Interviewer: What surface does this nanobody cover on its target, the DUF4440 domain-containing protein from Mycetocola?

The target sequence is: MTTHTSPAGDTLSAVMTRWSDAVASGDTARIAALYTEDPLFQGLRPTPERDRAGVADYYGHQPAGLTPTVTPIDVRQTSENSILGFLAVDFAAPGRPLVETHLTVQILRIDDEWLINHYHVSRRPLPAA

The starting nanobody is: QVQLVESGGGLVQAGGSLRLSCAASGYTSSTNVMGWFRQAPGKEREGVAAMNTINGFTLYADSVKGRFTISRDKGKNTVYLQMDSLKPEDTATYYCAAGSWLTLSGSYSHWGQGTQVTVSS

The predicted pose of the binder on its target:
């Protein structure tokens, strides 16, 4: 049917769709609720975040109207309750240059809910001229 | 609130062509991926084609590769599905979907009402 359909890919896409919708809403509590209680979160600030309050604070300092668009690169089931994704994510906001990134995420199933436990985003290098 | 409106469906003979359009209005930041899905009576809905409108990457179902082409209107949130070499098995209701993740799975946030495509032998 599709070239990118797998159970792990379907699971991650559902979580990251909820994440994208939450980010676009600007509701930082809604965003943070998608993370585990003790996540490892490296955004584009110098200091990582280590709990939901830190995640909410990070997104509270993002530009209004921030929107992610995801192109998956690879998705791997690493255990029954753990999925790792490597993603290209383009972040747009009105009046701002596009921020092109790679994102590594891990989601864990905790109490039948898949939550983001590890998030590490980095800017993609510009292509050689 | 995103609203998706499909158009361009109809009746066509096998071997013919149709071009479907999907216009997005009330655009939100989570609608930069557009997809086309279809559902024939008694069958599950399946992904047909999808496009990341930011970077231009596309996906196609194997059953339509080489016959269908997804494209977009650069100045507007409108995507098209050009369907060539149509077969009776392409008969279905075709749905437009919008989201943030490039996939042929049904993980899209917004869906249109559908447009009927009927391919007669």
């Amino acid at each position: 049917m599709t070239t990118h359909t797998s159970p792990a890919g379907d699971t991650l896409s559902a979580v990251m769709t909820r994440w994208s919708d939450a980010v676009a809403s600007g509701d930082t509590a809604r965003i943070a609720a998608l993370y585990t209680e003790d996540p490892l979160f490296q955004g584009l600030r110098p200091t990582p975040e280590r709990d939901r309050a830190g995640v909410a604070d990070y997104y509270g300092h993002q530009p209004a109207g921030l929107t992610p668009t995801v192109t998956p690169i690879d998705v791997r089931q690493t255990s029954e309750n753990s999925i790792l994704g490597f993603l290209a994510v383009d972040f747009a906001a009105p009046g701002r240059p596009l921020v092109e990134t790679h994102l590594t995420v891990q989601i864990l199933r905790i109490d039948d809910e898949w939550l983001i436990n590890h998030y590490h985003v980095s800017r993609r290098p510009l292509p050689a001229a | 609130q995103v609203q998706l409106v499909e158009s361009g469906g109809g009746l066509v003979q096998a071997g013919g062509s149709l071009r479907l359009s999907c216009a997005a209005s009330g655009y939100t930041s989570s609608t930069n991926v557009m997809g086309w899905f279809r559902q024939a009576p008694g069958k599950e809905r399946e992904g047909v084609a999808a496009m990341n409108t930011i970077n231009g990457f596309t996906l196609y179902a194997d059953s339509v590769k080489g016959r269908f082409t997804i494209s977009r209107d650069k100045g507007k949130n409108t995507v098209y599905l050009q369907m060539d070499s149509l077969k009776p098995e392409d008969t279905a209701t075709y749905y437009c979907a919008a989201g943030s993740w490039l996939t042929l799975s049904g993980s899209y946030s917004h869906w249109g009402q559908g447009t009927q495509v009927t391919v007669s032998s």

Designer: It covers a helix carrying target Ser13, Met16, Thr17 and Ser20, and a neighbouring threonine-rich strand from Thr67 to Pro72. CDR1 and CDR2 meet the strand, while CDR3 reaches both. Numbering is sequential along each chain, without an antibody scheme. All structures are models, and every effect on binding is computed from them rather than measured.

Interviewer: The starting design is our incumbent, the best so far. How does Asn55Leu compare, given that this CDR2 asparagine hydrogen-bonds to target Thr71?

Designer: It ranks far worse, and the binder has no reliable placement. Leucine is similar in size but its side chain cannot hydrogen-bond, so it may suit this polar spot poorly.

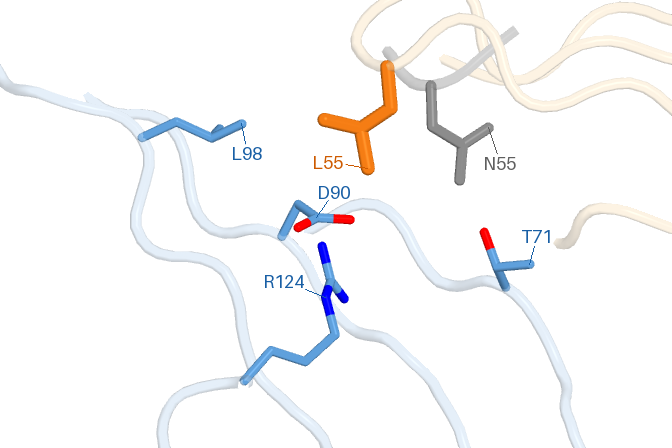
Asn55Leu is shown with the old side chain in gray, the new in orange, and target Thr71, Asp90, Leu98 and Arg124 in blue. Dashes in these pictures mark polar contacts in a single prediction; the text goes by what most predictions agree on, which may be fewer bonds.

Interviewer: What about Asn52Gly/Phe57Leu/Ser100Asp?

Designer: In CDR2, Asn52 hydrogen-bonds to target Thr71 and Phe57 rests against it. In CDR3, Ser100 hydrogen-bonds to target Ser20 and pairs backbones with Val70. The candidate is a large predicted loss, with no trustworthy binding geometry. Disrupted hydrogen bonds are plausible, but no single change can take the blame.

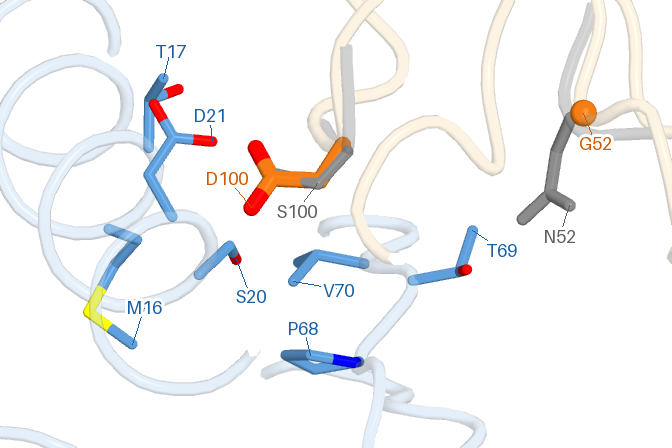
Ser100Asp and Asn52Gly are overlaid on the earlier pose, near target Ser20, Asp21, Thr69 and Val70.

Interviewer: Ile54 in CDR2 lies against target Thr69, Asp90 and Leu98. What does Ile54Ser do?

Designer: It is expected to reduce affinity sharply. The new contacts are uncertain, but a small polar serine probably cannot cover the surface that isoleucine does.

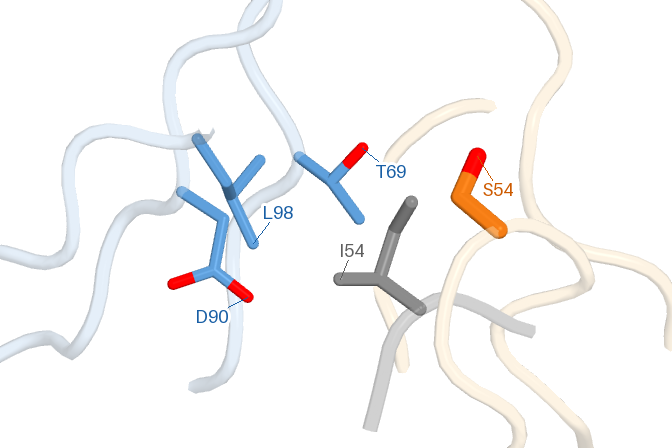
Ile54Ser appears beside target Thr69, Asp90 and Leu98.

Interviewer: How does Ser29Arg/Phe57Ile/Ser109Gly fare?

Designer: Ser29 in CDR1 contacts target Thr67, Phe57 leans on target Thr71, and Ser109 in CDR3 hydrogen-bonds to target Asp21. This candidate ranks better and becomes the incumbent. Arg29 keeps the Thr67 contact, while Ile57 and Gly109 have no consistent partner. Binder Ser105 gains a hydrogen bond to target Asp10, and binder Asn55 loses its bond to Thr71, so that bond appears dispensable. The loops may settle more favorably, though the credit cannot be divided among the changes.

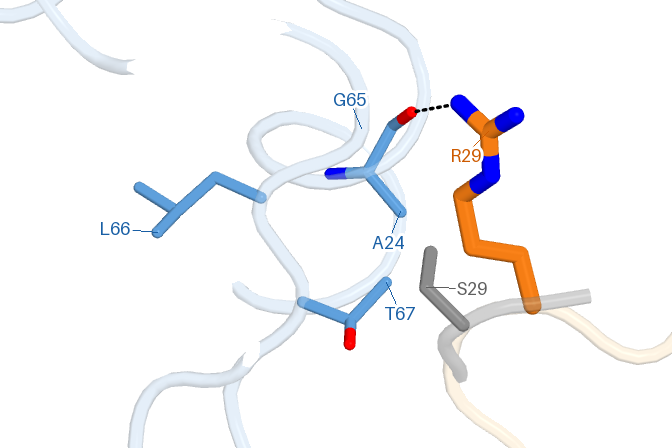
Ser29Arg is drawn with target Ala24, Gly65, Leu66 and Thr67.

Interviewer: From there, what about Arg29Ser/Ile57Arg/Gly109Ser? Of those residues, only Arg29 has a steady contact, with target Thr67.

Designer: Predicted affinity is lower. Ser29 makes a backbone hydrogen bond to Thr67, Arg57 grazes target Thr71, and Ser109 regains target Asp21. Binder Ser107 adds a backbone bond to target Thr17, but binder Ser105 loses target Thr5 and Asp10. Those losses may outweigh the gains, a reminder that added hydrogen bonds need not improve a design.

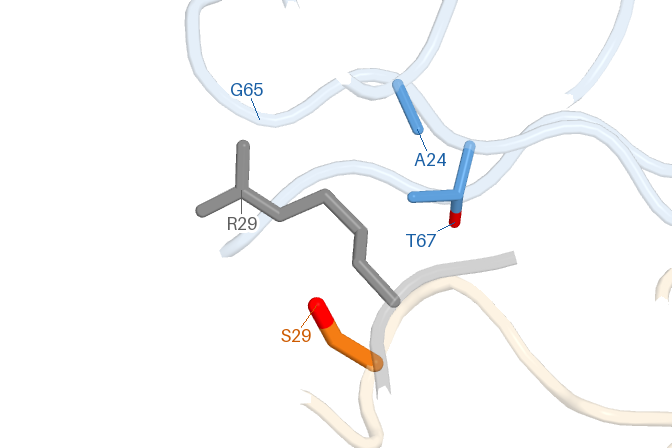
Arg29Ser is shown near target Ala24, Gly65 and Thr67.

Interviewer: Ser30 in CDR1 only brushes target Ser20, Asp21, Ala24 and Thr67. What happens with Ser30Gly?

Designer: Predicted affinity is essentially unchanged, and the incumbent stays. Glycine lightly touches target Thr67 and Pro68, while binder Ser105 loses contact with target Thr5. The side chain at position 30 seems to contribute little.

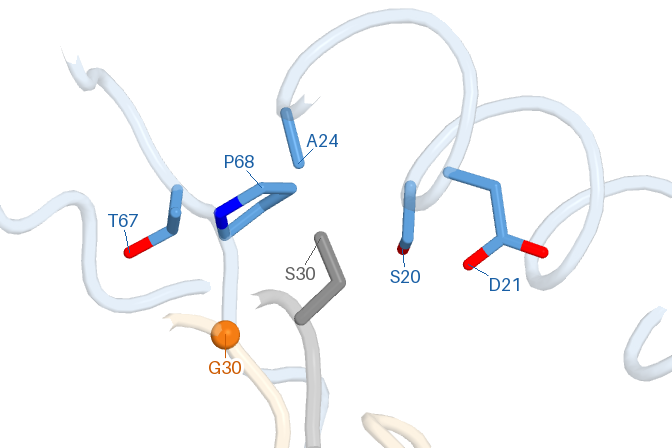
Ser30Gly appears with target Ser20, Asp21, Ala24, Thr67 and Pro68.

Interviewer: And Ser107Pro, where the CDR3 serine hydrogen-bonds to target Ser13?

Designer: That is predicted to destabilize the complex. Proline sits against target Ser13 and Ala14 without the hydrogen bond. It lacks both a hydroxyl and a backbone NH, and it restricts the loop, any of which could matter beside this helix.

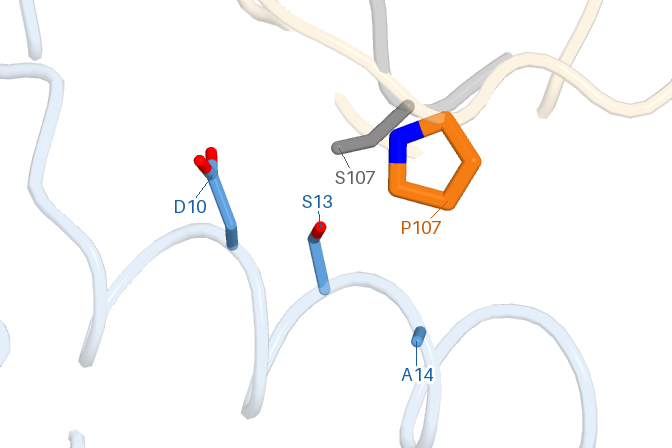
Ser107Pro is drawn beside target Asp10, Ser13 and Ala14.

Interviewer: What does Ser100Asn do at the serine that bonds to target Ser20 and the Val70 backbone?

Designer: It brings a large predicted loss, and no dependable pose emerges. Serine sits where helix and strand meet, so a longer side chain may crowd the backbone pairing. That would also fit the earlier candidate containing aspartate here.

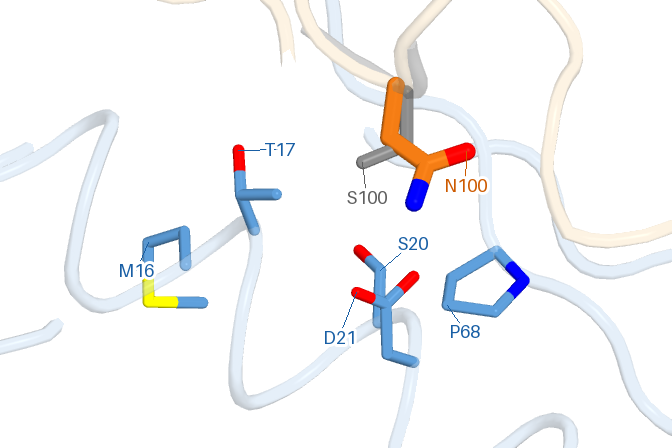
Ser100Asn is overlaid on the earlier pose, among target Met16, Thr17, Ser20, Asp21 and Pro68.

Interviewer: Asn32 in CDR1 lies against target Thr69 and hydrogen-bonds to it. How about Asn32Tyr?

Designer: The candidate ranks far worse, with its position on the target unresolved. A bulky aromatic ring probably cannot reproduce the short polar contact of the amide.

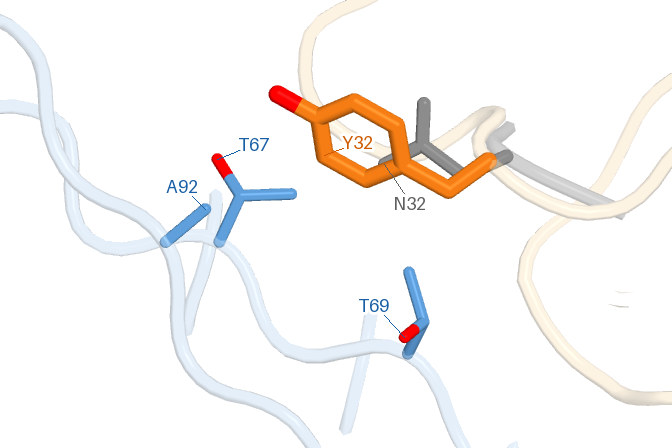
Asn32Tyr is shown with target Thr67, Thr69 and Ala92.

Interviewer: Leu102 in CDR3 pairs its backbone with target Val70 and touches Thr71. What follows from Leu102Val?

Designer: Predicted affinity is much lower, and the interface cannot be modelled with confidence. Valine is also hydrophobic, but it is shorter and branches closer to the backbone, which may spoil the fit along the strand.

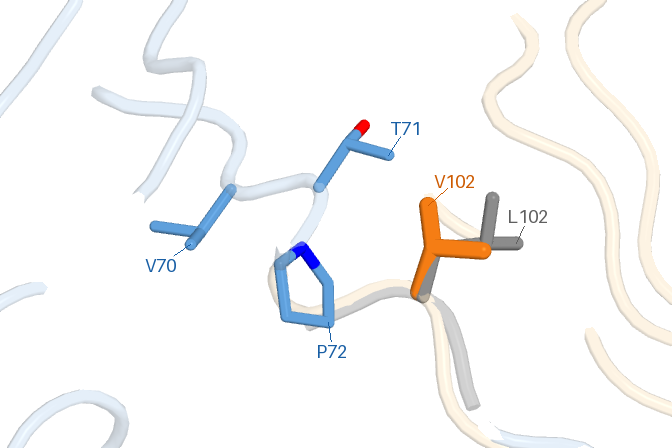
Leu102Val appears alongside target Val70, Thr71 and Pro72.

Interviewer: What about Asn32Asp, again at the asparagine bonded to target Thr69?

Designer: It is predicted to destabilize the complex greatly, leaving no clear binding mode. Aspartate keeps the shape but adds a charge and loses the hydrogen-bond donor. Together with the tyrosine result, this suggests a preference for a compact, neutral amide.

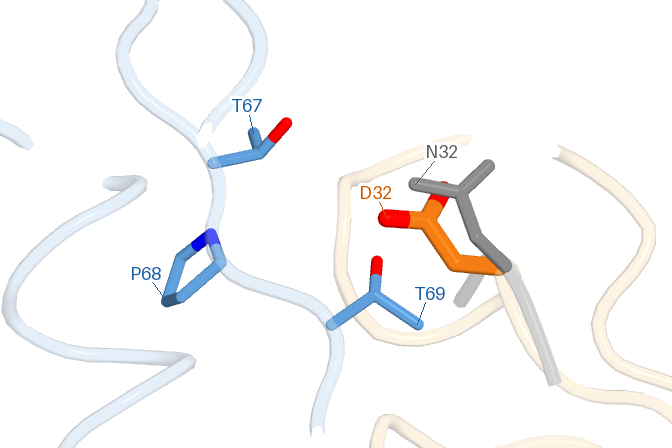
Asn32Asp is overlaid on the earlier pose, beside target Thr67, Pro68 and Thr69.

Interviewer: How does Arg29Lys/Asn52Tyr/Thr103Val compare?

Designer: Arg29 contacts target Thr67, Asn52 bonds to target Thr71, and Thr103 in CDR3 just reaches target Thr5. The combination ranks far worse and yields no reliable contacts. Tyrosine might crowd the strand, but its effect is not separated from the other changes.

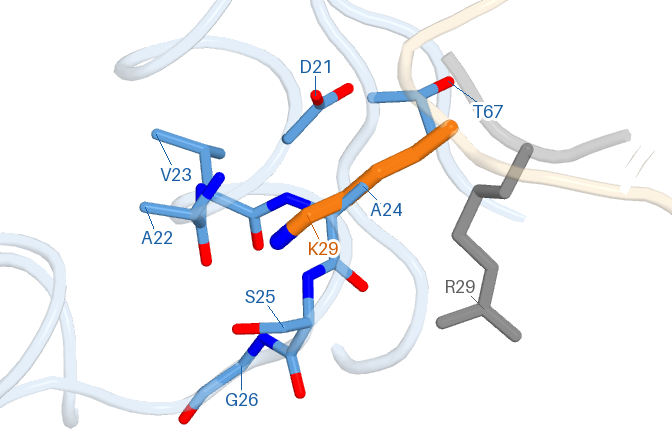
Arg29Lys is overlaid on the earlier pose, near target Asp21 through Gly26 and Thr67.

Interviewer: And Asn52Asp alone, at that same partner of target Thr71?

Designer: It is expected to reduce affinity greatly, and the pose is uncertain. The site may need the amide's donor or disfavor a negative charge. The candidates with glycine or tyrosine here also lack that amide, which is consistent with its mattering.

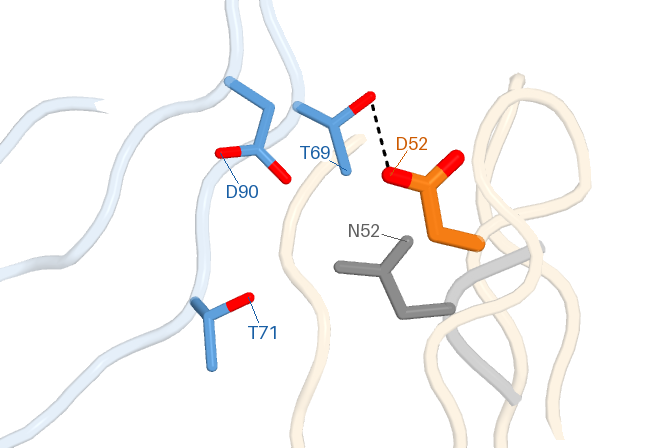
Asn52Asp is drawn with target Thr69, Thr71 and Asp90.

Interviewer: What happens with Tyr27Trp/Leu104Thr/Ser107Ile?

Designer: Tyr27 in CDR1 skims target Ala24, Leu104 in CDR3 skims target Thr3, and Ser107 hydrogen-bonds to target Ser13. The result is a large predicted loss, without a settled placement. Replacing the small polar Ser107 could contribute, as with proline, but the other changes may matter as much.

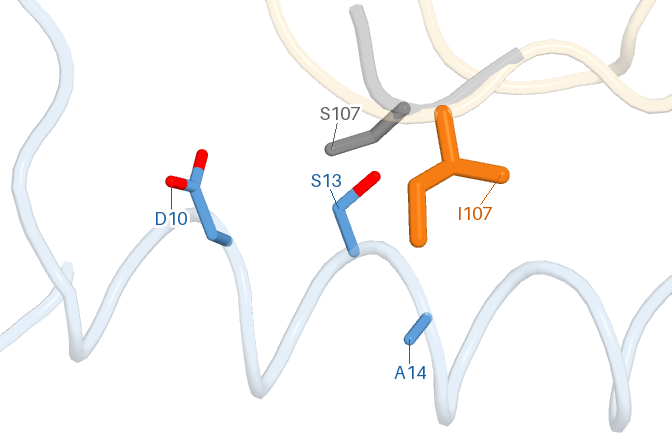
Ser107Ile appears near target Asp10, Ser13 and Ala14.

Interviewer: What does Leu104Tyr do, given that leucine's faint contact with target Thr3?

Designer: It ranks far worse, and no convincing complex emerges. So slight a contact does not explain the result. Perhaps leucine helps shape CDR3.

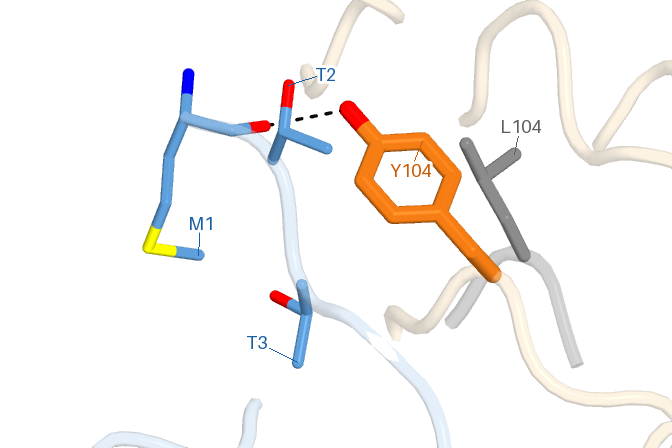
Leu104Tyr is shown beside target Met1, Thr2 and Thr3.

Interviewer: Val33 in CDR1 makes only glancing contact with target Thr69. How does Val33Thr fare?

Designer: Predicted affinity is far lower, with the binding geometry in doubt. Again the contacts offer little explanation. Threonine swaps a methyl for a hydroxyl, which might disturb packing within the nanobody.

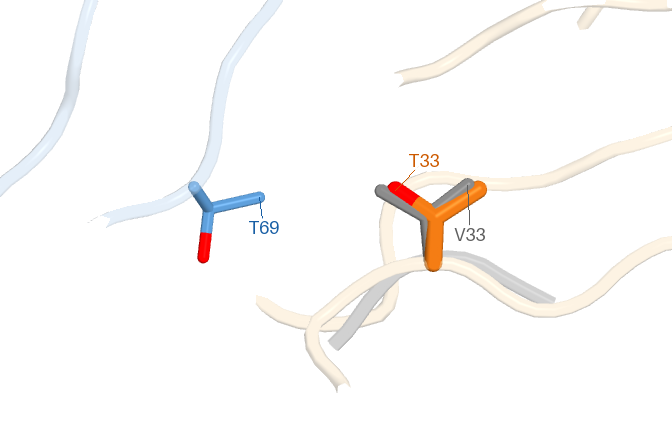
Val33Thr is overlaid on the earlier pose, next to target Thr69.

Interviewer: Trp101 in CDR3 nestles against target Leu12, Ser13, Met16, Val70, Pro72, Val75 and Leu87. What about Trp101Ile?

Designer: It is expected to enhance affinity and becomes the incumbent. Isoleucine retains target Ser13, Met16, Val70 and Pro72 and adds Thr17. Binder Ile57 now meets target Thr71, and binder Thr103 touches and hydrogen-bonds to target Ser13. Meanwhile, binder Ile54 loses target Asp90 and Leu98, and binder Ser105 loses target Thr5. A smaller hydrophobic side chain may let the loop seat better between helix and strand.

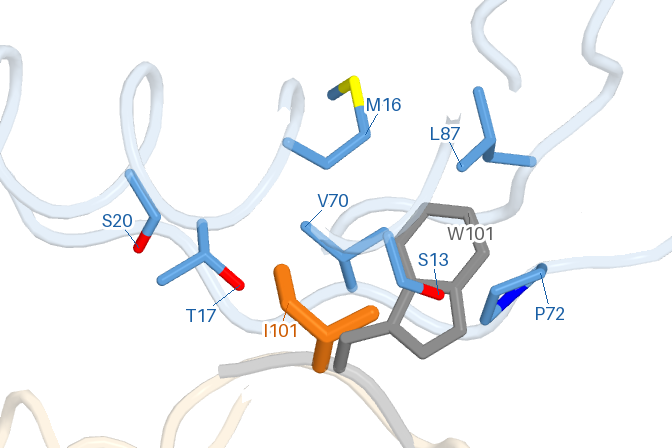
Trp101Ile is drawn among target Ser13, Met16, Thr17, Ser20, Val70, Pro72 and Leu87.

Interviewer: Which design is best overall?

Designer: The one carrying Ser29Arg/Phe57Ile/Trp101Ile/Ser109Gly. It ranks far better than the start, and its interface is predicted with moderate confidence.

Its sequence is: QVQLVESGGGLVQAGGSLRLSCAASGYTRSTNVMGWFRQAPGKEREGVAAMNTINGITLYADSVKGRFTISRDKGKNTVYLQMDSLKPEDTATYYCAAGSILTLSGSYGHWGQGTQVTVSS

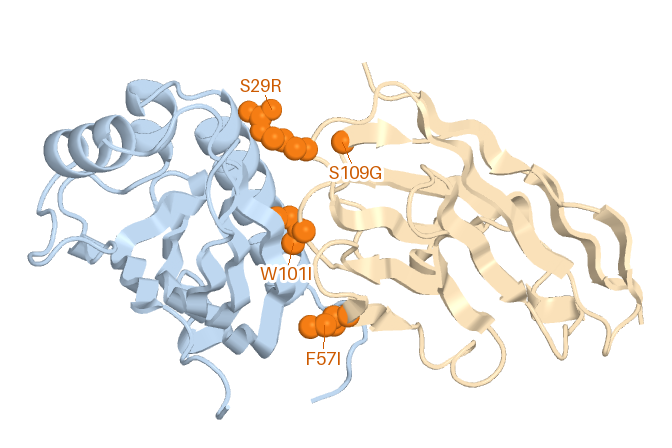
The final complex shows the target in pale blue and the binder in pale orange, with side chains that differ from the start as orange spheres.

Interviewer: So what does this target want from a binder?

Designer: The predictions favor a CDR3 whose backbone pairs with target Val70, with a small serine at binder position 100 bonding to target Ser20 and a leucine at 102 against target Thr71. Between them, isoleucine is preferred to tryptophan for the patch around target Met16 and Pro72. Along the strand, they favor neutral amides at binder positions 32 and 52 for target Thr69 and Thr71, with hydrophobic Ile54 and polar Asn55 nearby on the binder. Against the helix, they favor a small polar residue at binder position 107. Binder Arg29, which ends up against target Gly65 and Pro94, is supported only as a set with Ile57 and Gly109.

The predictions argue against acidic or bulky replacements for the asparagines facing the strand, and against lengthening binder Ser100. They also favor keeping binder Val33 and Leu104, where substitutions bring large predicted losses despite very little contact with the target.